# Shaping a nanobody against a Xanthomonas DUF4189 protein

The target is a Xanthomonas protein containing a DUF4189 domain, and the sequence used here may be only part of the whole. The binding site consists mainly of a helical surface, together with neighbouring strand and loop residues.

Target sequence: MKEISMNVKIIIFFLTLMSTFSATAEQGCPPGQYPIGGQGVAACAPIPQGGSGQQDPRPIGKWIRTWGAVAHDPQNGILGVSLGKLSKREAEKDALNKCLEGGGADCKAWESYQNQCAAIAGPQKDGRDVPGAPYFARGPSLEDVQNTAKVGCASASGLTCAVLYSACSEPIFKSY

The starting binder is a 112-residue nanobody: EVQLVESGGGLVQAGGSLRLSCVASGITIKNLDLAWYRQPPGNERDWVATILNKYSAYADSVKGRFTVSRDNAKNTLYLQMNSLEPEDTATYYCWDHQNYIWGQGTLVTVSS

Folding the sequences together gives this model.
Amino acid sequence: MKEISMNVKIIIFFLTLMSTFSATAEQGCPPGQYPIGGQGVAACAPIPQGGSGQQDPRPIGKWIRTWGAVAHDPQNGILGVSLGKLSKREAEKDALNKCLEGGGADCKAWESYQNQCAAIAGPQKDGRDVPGAPYFARGPSLEDVQNTAKVGCASASGLTCAVLYSACSEPIFKSY
Amino acid sequence: EVQLVESGGGLVQAGGSLRLSCVASGITIKNLDLAWYRQPPGNERDWVATILNKYSAYADSVKGRFTVSRDNAKNTLYLQMNSLEPEDTATYYCWDHQNYIWGQGTLVTVSS
């Protein structure tokens, strides 16, 4: 440890630490996005206010906000979800189709969201999903909307709730 | 028109306590889904806690130290912060999930 071989181990430790730090800490989120998960940012979610802040004097493309949507058949408890669509109408149509494909008989568009995160929670009993109205939340943070959906679901049902679905509708880059 | 105004921030030593308030005007907070966020210097806003009626949830970093509550008669949201650490230094914001409104923020500085 105090000999030459231990000095090599110390050097390797420093290089490993520097490498890890450089790989994980150098990149923040792209413009128009924010970190999700709170600590040690590894992923990004779109913020409600918008797309990227462009600094290029001759743009090669643009960031386009995307839509997510949810369709629901409350009688059968079927959810259809859509993400990453270029319009509200496309997102709602895709969510409806997925609700029908999932076995829904009376699917209706329920909620839509653009350039933000969303979560749906449903009631549980004894650790199992049970029938009941789901609760939808949307907002700037995935962690927030997941917990807000559980809180809102618990307030409405009086039961413990679990997240059934969560996502963020991230912008996409379209080249000219 | 609709505003959320935070107060109660200040300088406190590590291990100390503060109580933040968020007073709403132009809107009634009864049955609203409300949250606290915080923004450490040079960093992004992080979720802290959410409350709806008697139900609440907390970020792992503040569980057991922070308590969110409200007083409907005073139209005020509270955050009781105990066992403060230097890492709790941030501007604290209240957030309204239904109307998508931020407060102006109140600065909390925890000295070591």
């Amino acid at each position: 440890m105090k000999e030459i071989s231990m000095n090599v181990k110390i050097i390797i430790f420093f290089l490993t630490l520097m490498s890890t730090f450089s790989a994980t800490a150098e990149q923040g989120c792209p413009p128009g996005q924010y970190p999700i998960g709170g600590q040690g940012v590894a992923a990004c979610a779109p913020i409600p206010q918008g797309g990227s802040g462009q600094q290029d004097p001759r743009p090669i493309g643009k960031w386009i906000r995307t839509w997510g949507a949810v369709a629901h058949d409350p009688q059968n408890g079927i959810l259809g979800v859509s993400l990453g669509k270029l319009s509200k109408r496309e997102a709602e149509k895709d969510a409806l189709n997925k609700c029908l494909e999932g076995g829904g008989a009376d699917c209706k568009a329920w909620e839509s969201y653009q350039n933000q995160c969303a979560a749906i929670a449903g009631p549980q009993k004894d650790g199992r999903d049970v029938p009941g109205a789901p609760y939808f939340a949307r907002g700037p943070s995935l962690e927030d909307v997941q917990n807000t959906a559980k809180v809102g679901c618990a307030s409405a049902s009086g039961l413990t709730c679990a997240v059934l679905y969560s996502a963020c509708s991230e912008p996409i880059f379209k080249s000219y | 028109e609709v505003q959320l105004v935070e107060s109660g921030g200040g300088l406190v030593q590590a291990g100390g306590s503060l109580r933040l308030s968020c007073v709403a005007s132009g809107i009634t907070i009864k049955n609203l889904d409300l949250a606290w966020y915080r923004q450490p210097p040079g960093n992004e806003r992080d979720w802290v806690a959410t409350i709806l009626n008697k139900y609440s949830a907390y970020a792992d970093s503040v569980k057991g130290r922070f308590t969110v509550s409200r007083d409907n008669a005073k139209n005020t949201l509270y955050l009781q912060m105990n066992s403060l650490e230097p890492e709790d230094t941030a501007t604290y914001y209240c957030w309204d999930h239904q109307n998508y409104i931020w407060g102006q923020g109140t600065l909390v500085t925890v000295s070591s």

Numbering runs sequentially along each chain and follows no antibody scheme. The structures and outcomes all come from a model, so experiments might tell a different story.

At the outset, the nanobody's Tyr37, Thr50 and His97 hydrogen-bond to Asp144 on the target helix, and Thr50 and His97 also bond to target Thr148. Framework residue Trp47 lies against the same stretch. The CDR2 loop follows the helix to target Ser155, while CDR3 meets target Arg138 and Pro140. Each step makes one mutation in the best design so far, the incumbent, and is judged against it.

Step 1. CDR3 receives glutamine in place of Tyr100, which rests against target Arg138 and hydrogen-bonds to it. The mutation is predicted to be highly advantageous, and this design becomes the incumbent. The nanobody shifts, and Gln100 bonds to target Gln116 while still leaning on Arg138. Amides can both donate and accept hydrogen bonds, so the paired glutamines may offer a better polar fit.

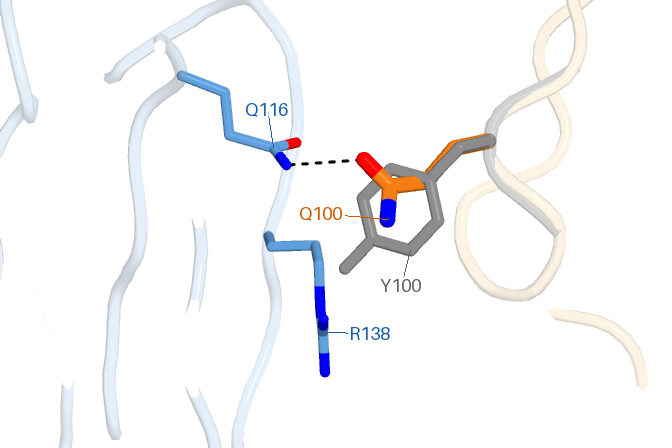
Glutamine (orange) in place of Tyr100 (gray), with target Gln116 and Arg138 in blue and the old binder laid onto the new pose. The close-ups each come from a single predicted structure, whose polar contacts are dashed; some don't hold up in repeat predictions, and the text doesn't count them.

Step 2. Leucine goes in place of Trp95, a CDR3 residue that lies against target Pro140. The variant is expected to be a far weaker binder, so Trp95 stays. The model cannot place it reliably, which leaves no contacts to explain the loss, though leucine's particular shape may fit poorly here.

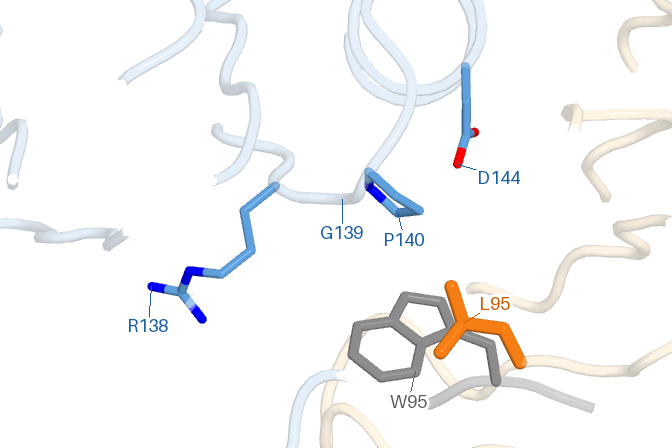
Leucine in place of Trp95, near target Arg138, Gly139, Pro140 and Asp144.

Step 3. In CDR2, serine stands in place of Tyr55, whose ring covers target Val151, Ala154 and Ser155. A stronger binder is expected, and Ser55 is carried forward. Serine only grazes Val151 and Ser155. As the pose adjusts, binder Leu52 moves from Ser155 onto Val151, and the bonds from binder Thr50 to Thr148 and binder Asn53 to Ser155 disappear. Removing bulk may let the loop settle more comfortably, although the contacts alone do not explain the gain.

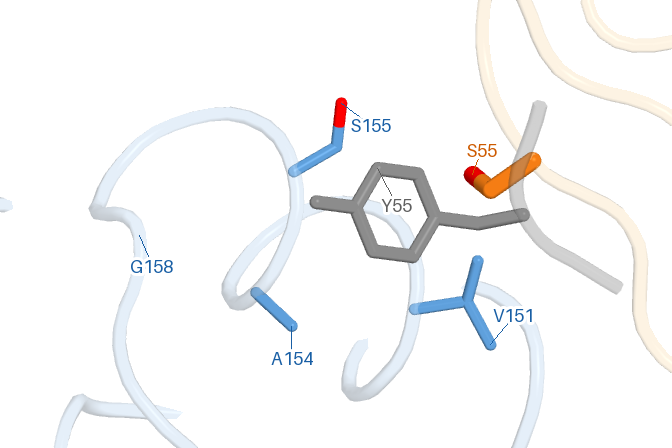
Serine in place of Tyr55, beside target Val151, Ala154, Ser155 and Gly158.

Step 4. Glutamine is tried in place of Asp33, the CDR1 residue that hydrogen-bonds to target Tyr135. This is predicted to be severely damaging, and the incumbent stands. No dependable pose emerges. Glutamine is longer than aspartate and uncharged, and either difference could matter.

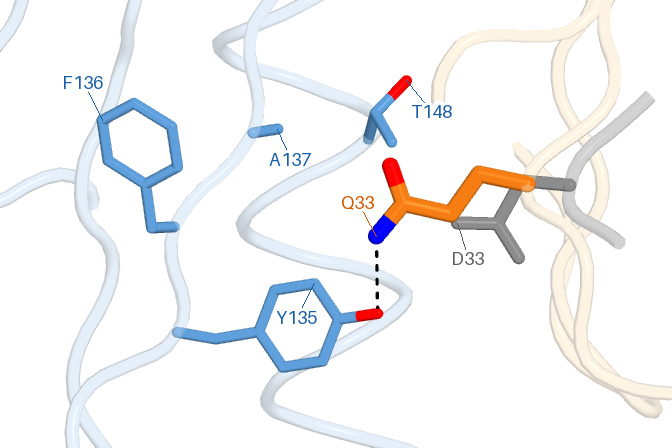
Glutamine in place of Asp33, with target Tyr135, Phe136, Ala137 and Thr148.

Step 5. CDR2 takes valine in place of Leu52, which now touches target Thr148 and Val151. The mutation is predicted to be advantageous and joins the incumbent. Val52 sits against Val151 and Gly152 in a shifted pose. Binder Thr50 regains its bond to Thr148, while binder Asp33 and His97 settle against Thr148 and Asp144, respectively. A shorter hydrophobic side chain probably lets its neighbours approach the helix more closely.

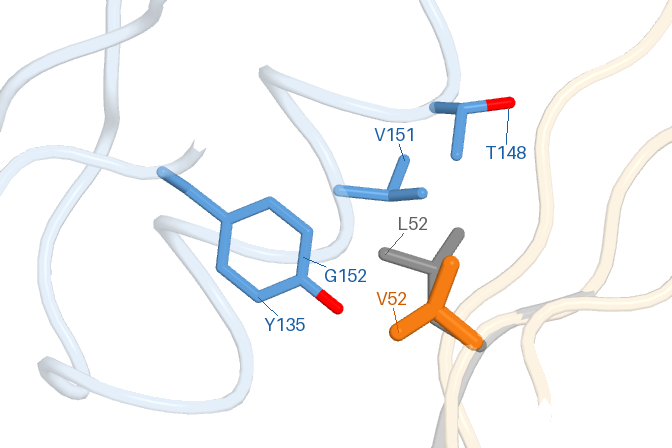
Valine in place of Leu52, with target Tyr135, Thr148, Val151 and Gly152.

Step 6. Aspartate goes in place of CDR2's Thr50, which hydrogen-bonds to target Asp144 and Thr148 and rests on the latter. A much weaker binder is expected, and Thr50 is retained. The variant's pose is uncertain, but repulsion between the new carboxylate and Asp144 is a plausible cause.

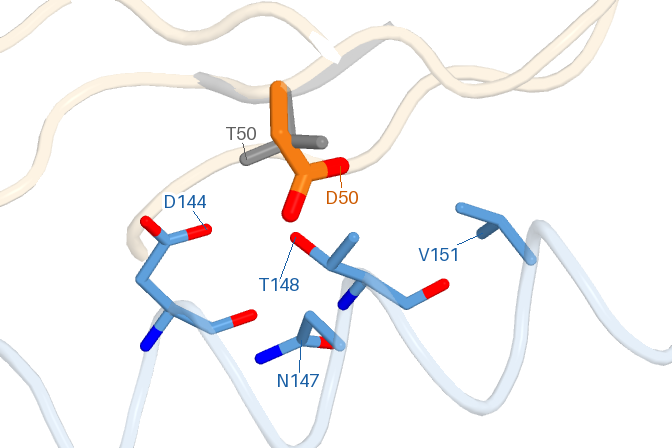
Aspartate in place of Thr50, laid onto the earlier pose beside target Asp144, Asn147, Thr148 and Val151.

Step 7. The binder receives leucine in place of Asp33, which now lies against target Thr148 as well as bonding to Tyr135. The mutation is predicted to be very damaging and is dropped. There is no trustworthy pose to inspect, but leucine's side chain has neither charge nor hydrogen-bonding atoms, so it probably cannot do aspartate's job.

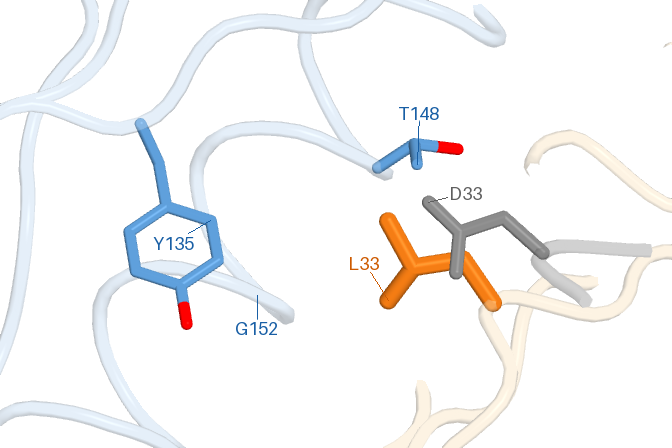
Leucine in place of Asp33, near target Tyr135, Thr148 and Gly152.

Step 8. Tyrosine in place of the binder's Asp33 brings a ring to the spot that contacts target Tyr135 and Thr148. This variant is expected to be a far weaker binder and is set aside. In a shifted pose, Tyr33 still bonds to Tyr135 and presses against both target residues. Those contacts do not explain the loss, which may reflect the added bulk or the missing charge.

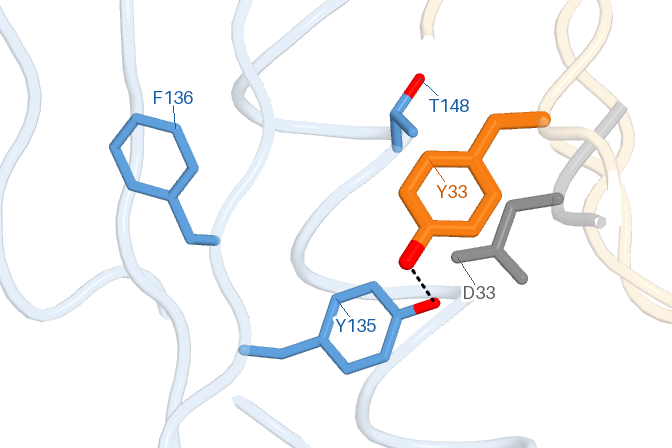
Tyrosine in place of Asp33, with target Tyr135, Phe136 and Thr148.

Step 9. Asparagine in place of the binder's Asp33 presents an amide to target Tyr135 and Thr148, where the carboxylate sat. It is predicted to be damaging, though less so than the earlier replacements, and Asp33 stays. Asn33 keeps the local contacts, but the pose moves, costing binder Thr50 its bond to Thr148 and binder His97 its packing against Asp144. Since the shapes are so similar, the carboxylate itself seems to matter, perhaps as a better hydrogen-bond acceptor.

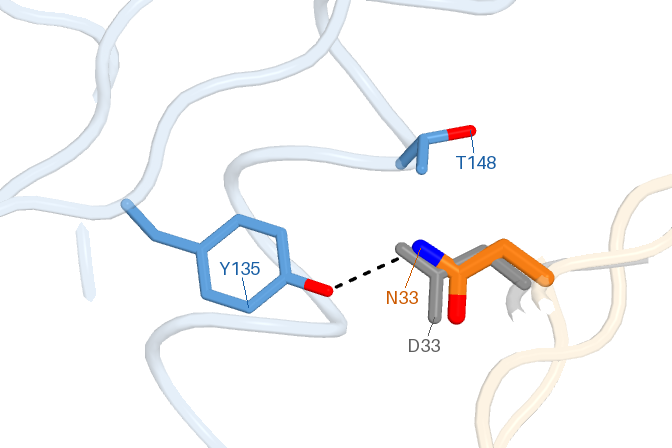
Asparagine in place of Asp33, beside target Tyr135 and Thr148.

Step 10. CDR2 gets alanine in place of Ser55, which only brushes target Val151 and Ser155. The mutation is predicted to be tolerated, with no clear gain, so the incumbent is unchanged. Ala55 makes the same faint contact. This suggests that the benefit in step 3 comes from small size, with little help from serine's hydroxyl.

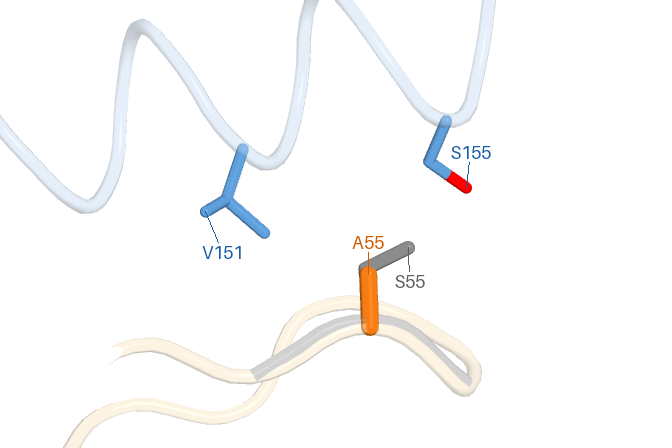
Alanine in place of Ser55, with target Val151 and Ser155.

Step 11. Leucine is put in place of CDR3's His97, which both touches and hydrogen-bonds to target Asp144 and Thr148. The result is expected to be a weaker binder, and histidine remains. Leu97 keeps only the packing against Thr148, and binder Thr50 also loses its bond to that residue. A hydrocarbon side chain probably leaves this polar patch less well satisfied.

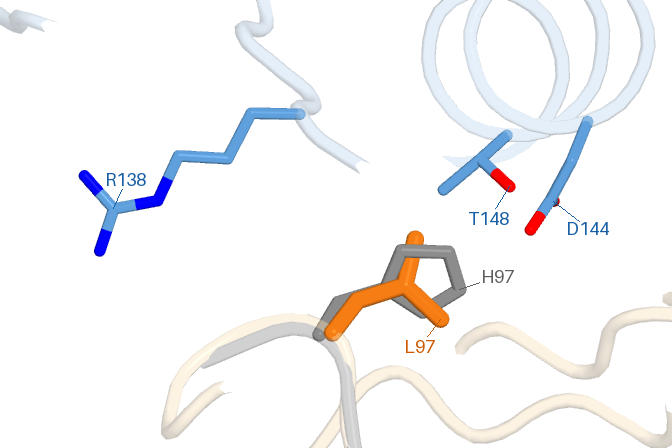
Leucine in place of His97, near target Arg138, Asp144 and Thr148.

Step 12. Tyrosine in place of the binder's Trp95 changes the ring that rests on target Pro140. This is predicted to be tolerated, leaving the variant about level with the incumbent, which stays. Tyr95 still meets Pro140, although the pose shifts and binder His97 no longer packs against Thr148. Aromatic rings often stack well on proline, and either ring seems able to do so here.

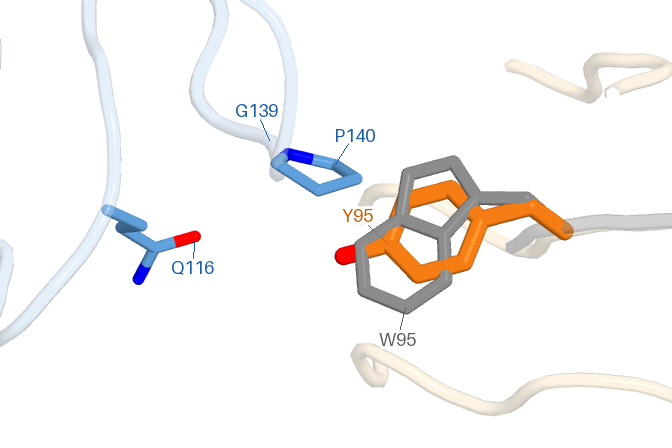
Tyrosine in place of Trp95, with target Gln116, Gly139 and Pro140.

Step 13. CDR2 receives leucine in place of Ala59, which scarcely reaches target Glu143. Neither a stronger nor a weaker binder is expected, so alanine is kept. Even with a shift in pose, Leu59 only skims Glu143. The position probably lies at the rim of the interface, where extra bulk matters little.

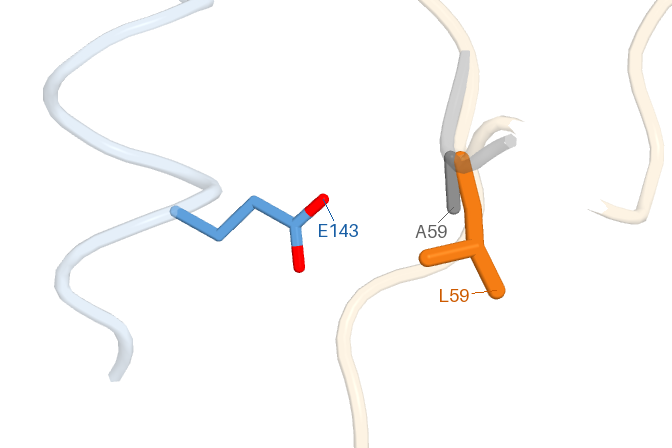
Leucine in place of Ala59, beside target Glu143.

Step 14. Tyrosine in place of Gln100, now bonded to target Gln116, restores the starting residue in CDR3. The reversal is predicted to be damaging, and Gln100 stays. The pose shifts, and Tyr100 resumes its packing and hydrogen bond with target Arg138. Together with step 1, this suggests that the arrangement engaging Gln116 is preferable both before and after the CDR2 mutations.

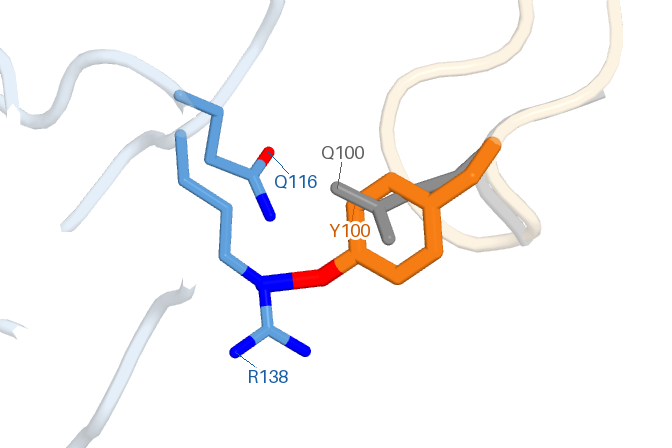
Tyrosine in place of Gln100, with target Gln116 and Arg138.

Step 15. Tryptophan goes in place of Asp33, the binder's link to target Tyr135 and Thr148. The variant is expected to be a much weaker binder and is discarded. Trp33 spreads over Tyr135, Ala137 and Thr148 but makes no hydrogen bond. Elsewhere, binder Ser55 closes in on Val151, and binder His97 loses its packing against Asp144. Broader contact apparently cannot make up for the loss of a small, charged acceptor.

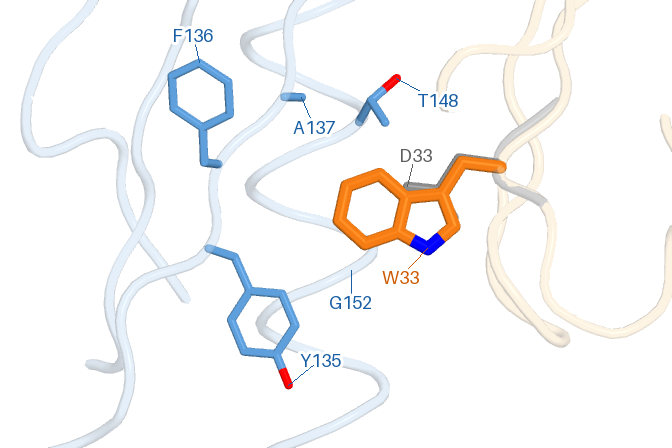
Tryptophan in place of Asp33, among target Tyr135, Phe136, Ala137, Thr148 and Gly152.

Step 16. Threonine is tried in place of Trp95, CDR3's contact with target Pro140. The mutation is predicted to be tolerated but does not displace the incumbent. Thr95 has no lasting contact with the target, and the nanobody repositions. Its Tyr37 and Ser55 gain bonds to target Ser141 and Ser155, respectively, and its Val52 reaches Thr148, while Asp33 loses its contacts and Thr50 its bond to Thr148. These changes may offset one another. A ring thus appears optional, and its absence alone cannot explain step 2.

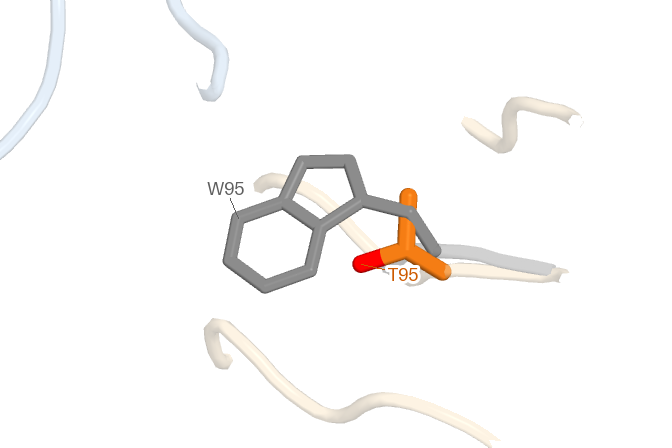
Threonine in place of Trp95, with no target residue close enough to be drawn.

Step 17. Glycine in place of the binder's Asp33 removes the side chain that bonds to target Tyr135 and leans on Thr148. This is predicted to be highly damaging, and the incumbent holds. Gly33 makes no stable contact, though binder Ser55 now rests on Val151. Since glycine adds no bulk, aspartate probably contributes something beyond simply fitting the space.

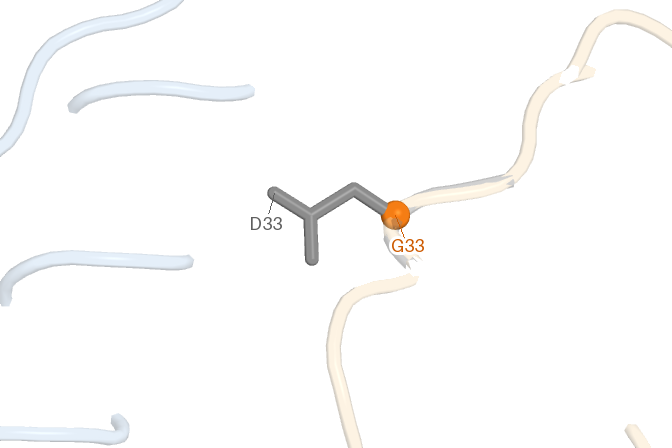
Glycine in place of Asp33, with no target residue near enough to show.

Step 18. CDR1 takes leucine in place of Ala35, which lightly touches target Asp144. A far weaker binder is expected, so Ala35 remains. Leu35 presses on Asp144 and the pose shifts, bringing binder His97 against Ala137 and into a bond with the Arg138 backbone. The binder loses Trp47's bond to Asp144, Tyr37's packing against Ser141 and Asp33's against Thr148. The larger side chain likely crowds the polar network around Asp144.

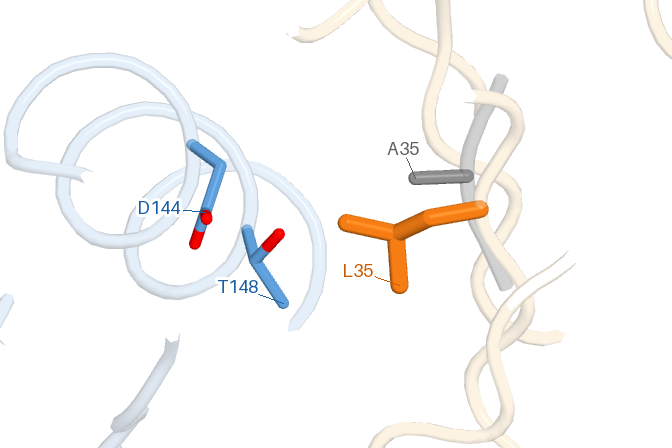
Leucine in place of Ala35, beside target Asp144 and Thr148.

The best design overall is the incumbent from step 5, with glutamine in place of Tyr100, serine in place of Tyr55 and valine in place of Leu52. It is expected to be a far stronger binder than the starting nanobody, and its interface is modelled with confidence.

Its sequence is: EVQLVESGGGLVQAGGSLRLSCVASGITIKNLDLAWYRQPPGNERDWVATIVNKSSAYADSVKGRFTVSRDNAKNTLYLQMNSLEPEDTATYYCWDHQNQIWGQGTLVTVSS

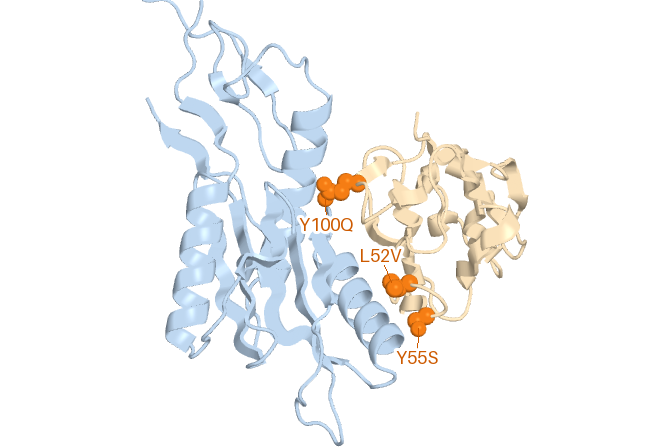
The whole final complex, with the target in pale blue, the binder in pale orange and the side chains that differ from the start as orange spheres.

Against this target, the predictions favor a polar core built around its Asp144 and Thr148. The binder's Tyr37, Trp47, Thr50 and His97 all hydrogen-bond to Asp144, with Thr50 and His97 also engaging Thr148. On the flanks, the favored residues are aspartate at binder position 33 for target Tyr135 and glutamine at 100 for target Gln116.

Along the helix, compact side chains do best: valine at binder position 52 against target Val151 and Gly152, and serine or alanine at 55. Binder Asn53, Ala57 and Trp102 meet target Ser155, Asn147 and Pro140, respectively, though their importance is untested. There is some freedom at binder position 59, which accepts alanine or leucine, and at 95, which accepts tryptophan, tyrosine or threonine.

The predictions argue against an acid at binder position 50, leucine at 35, 95 or 97, and tyrosine at 55 or 100. They also disfavor every replacement tried for Asp33, including those that touch more of the target.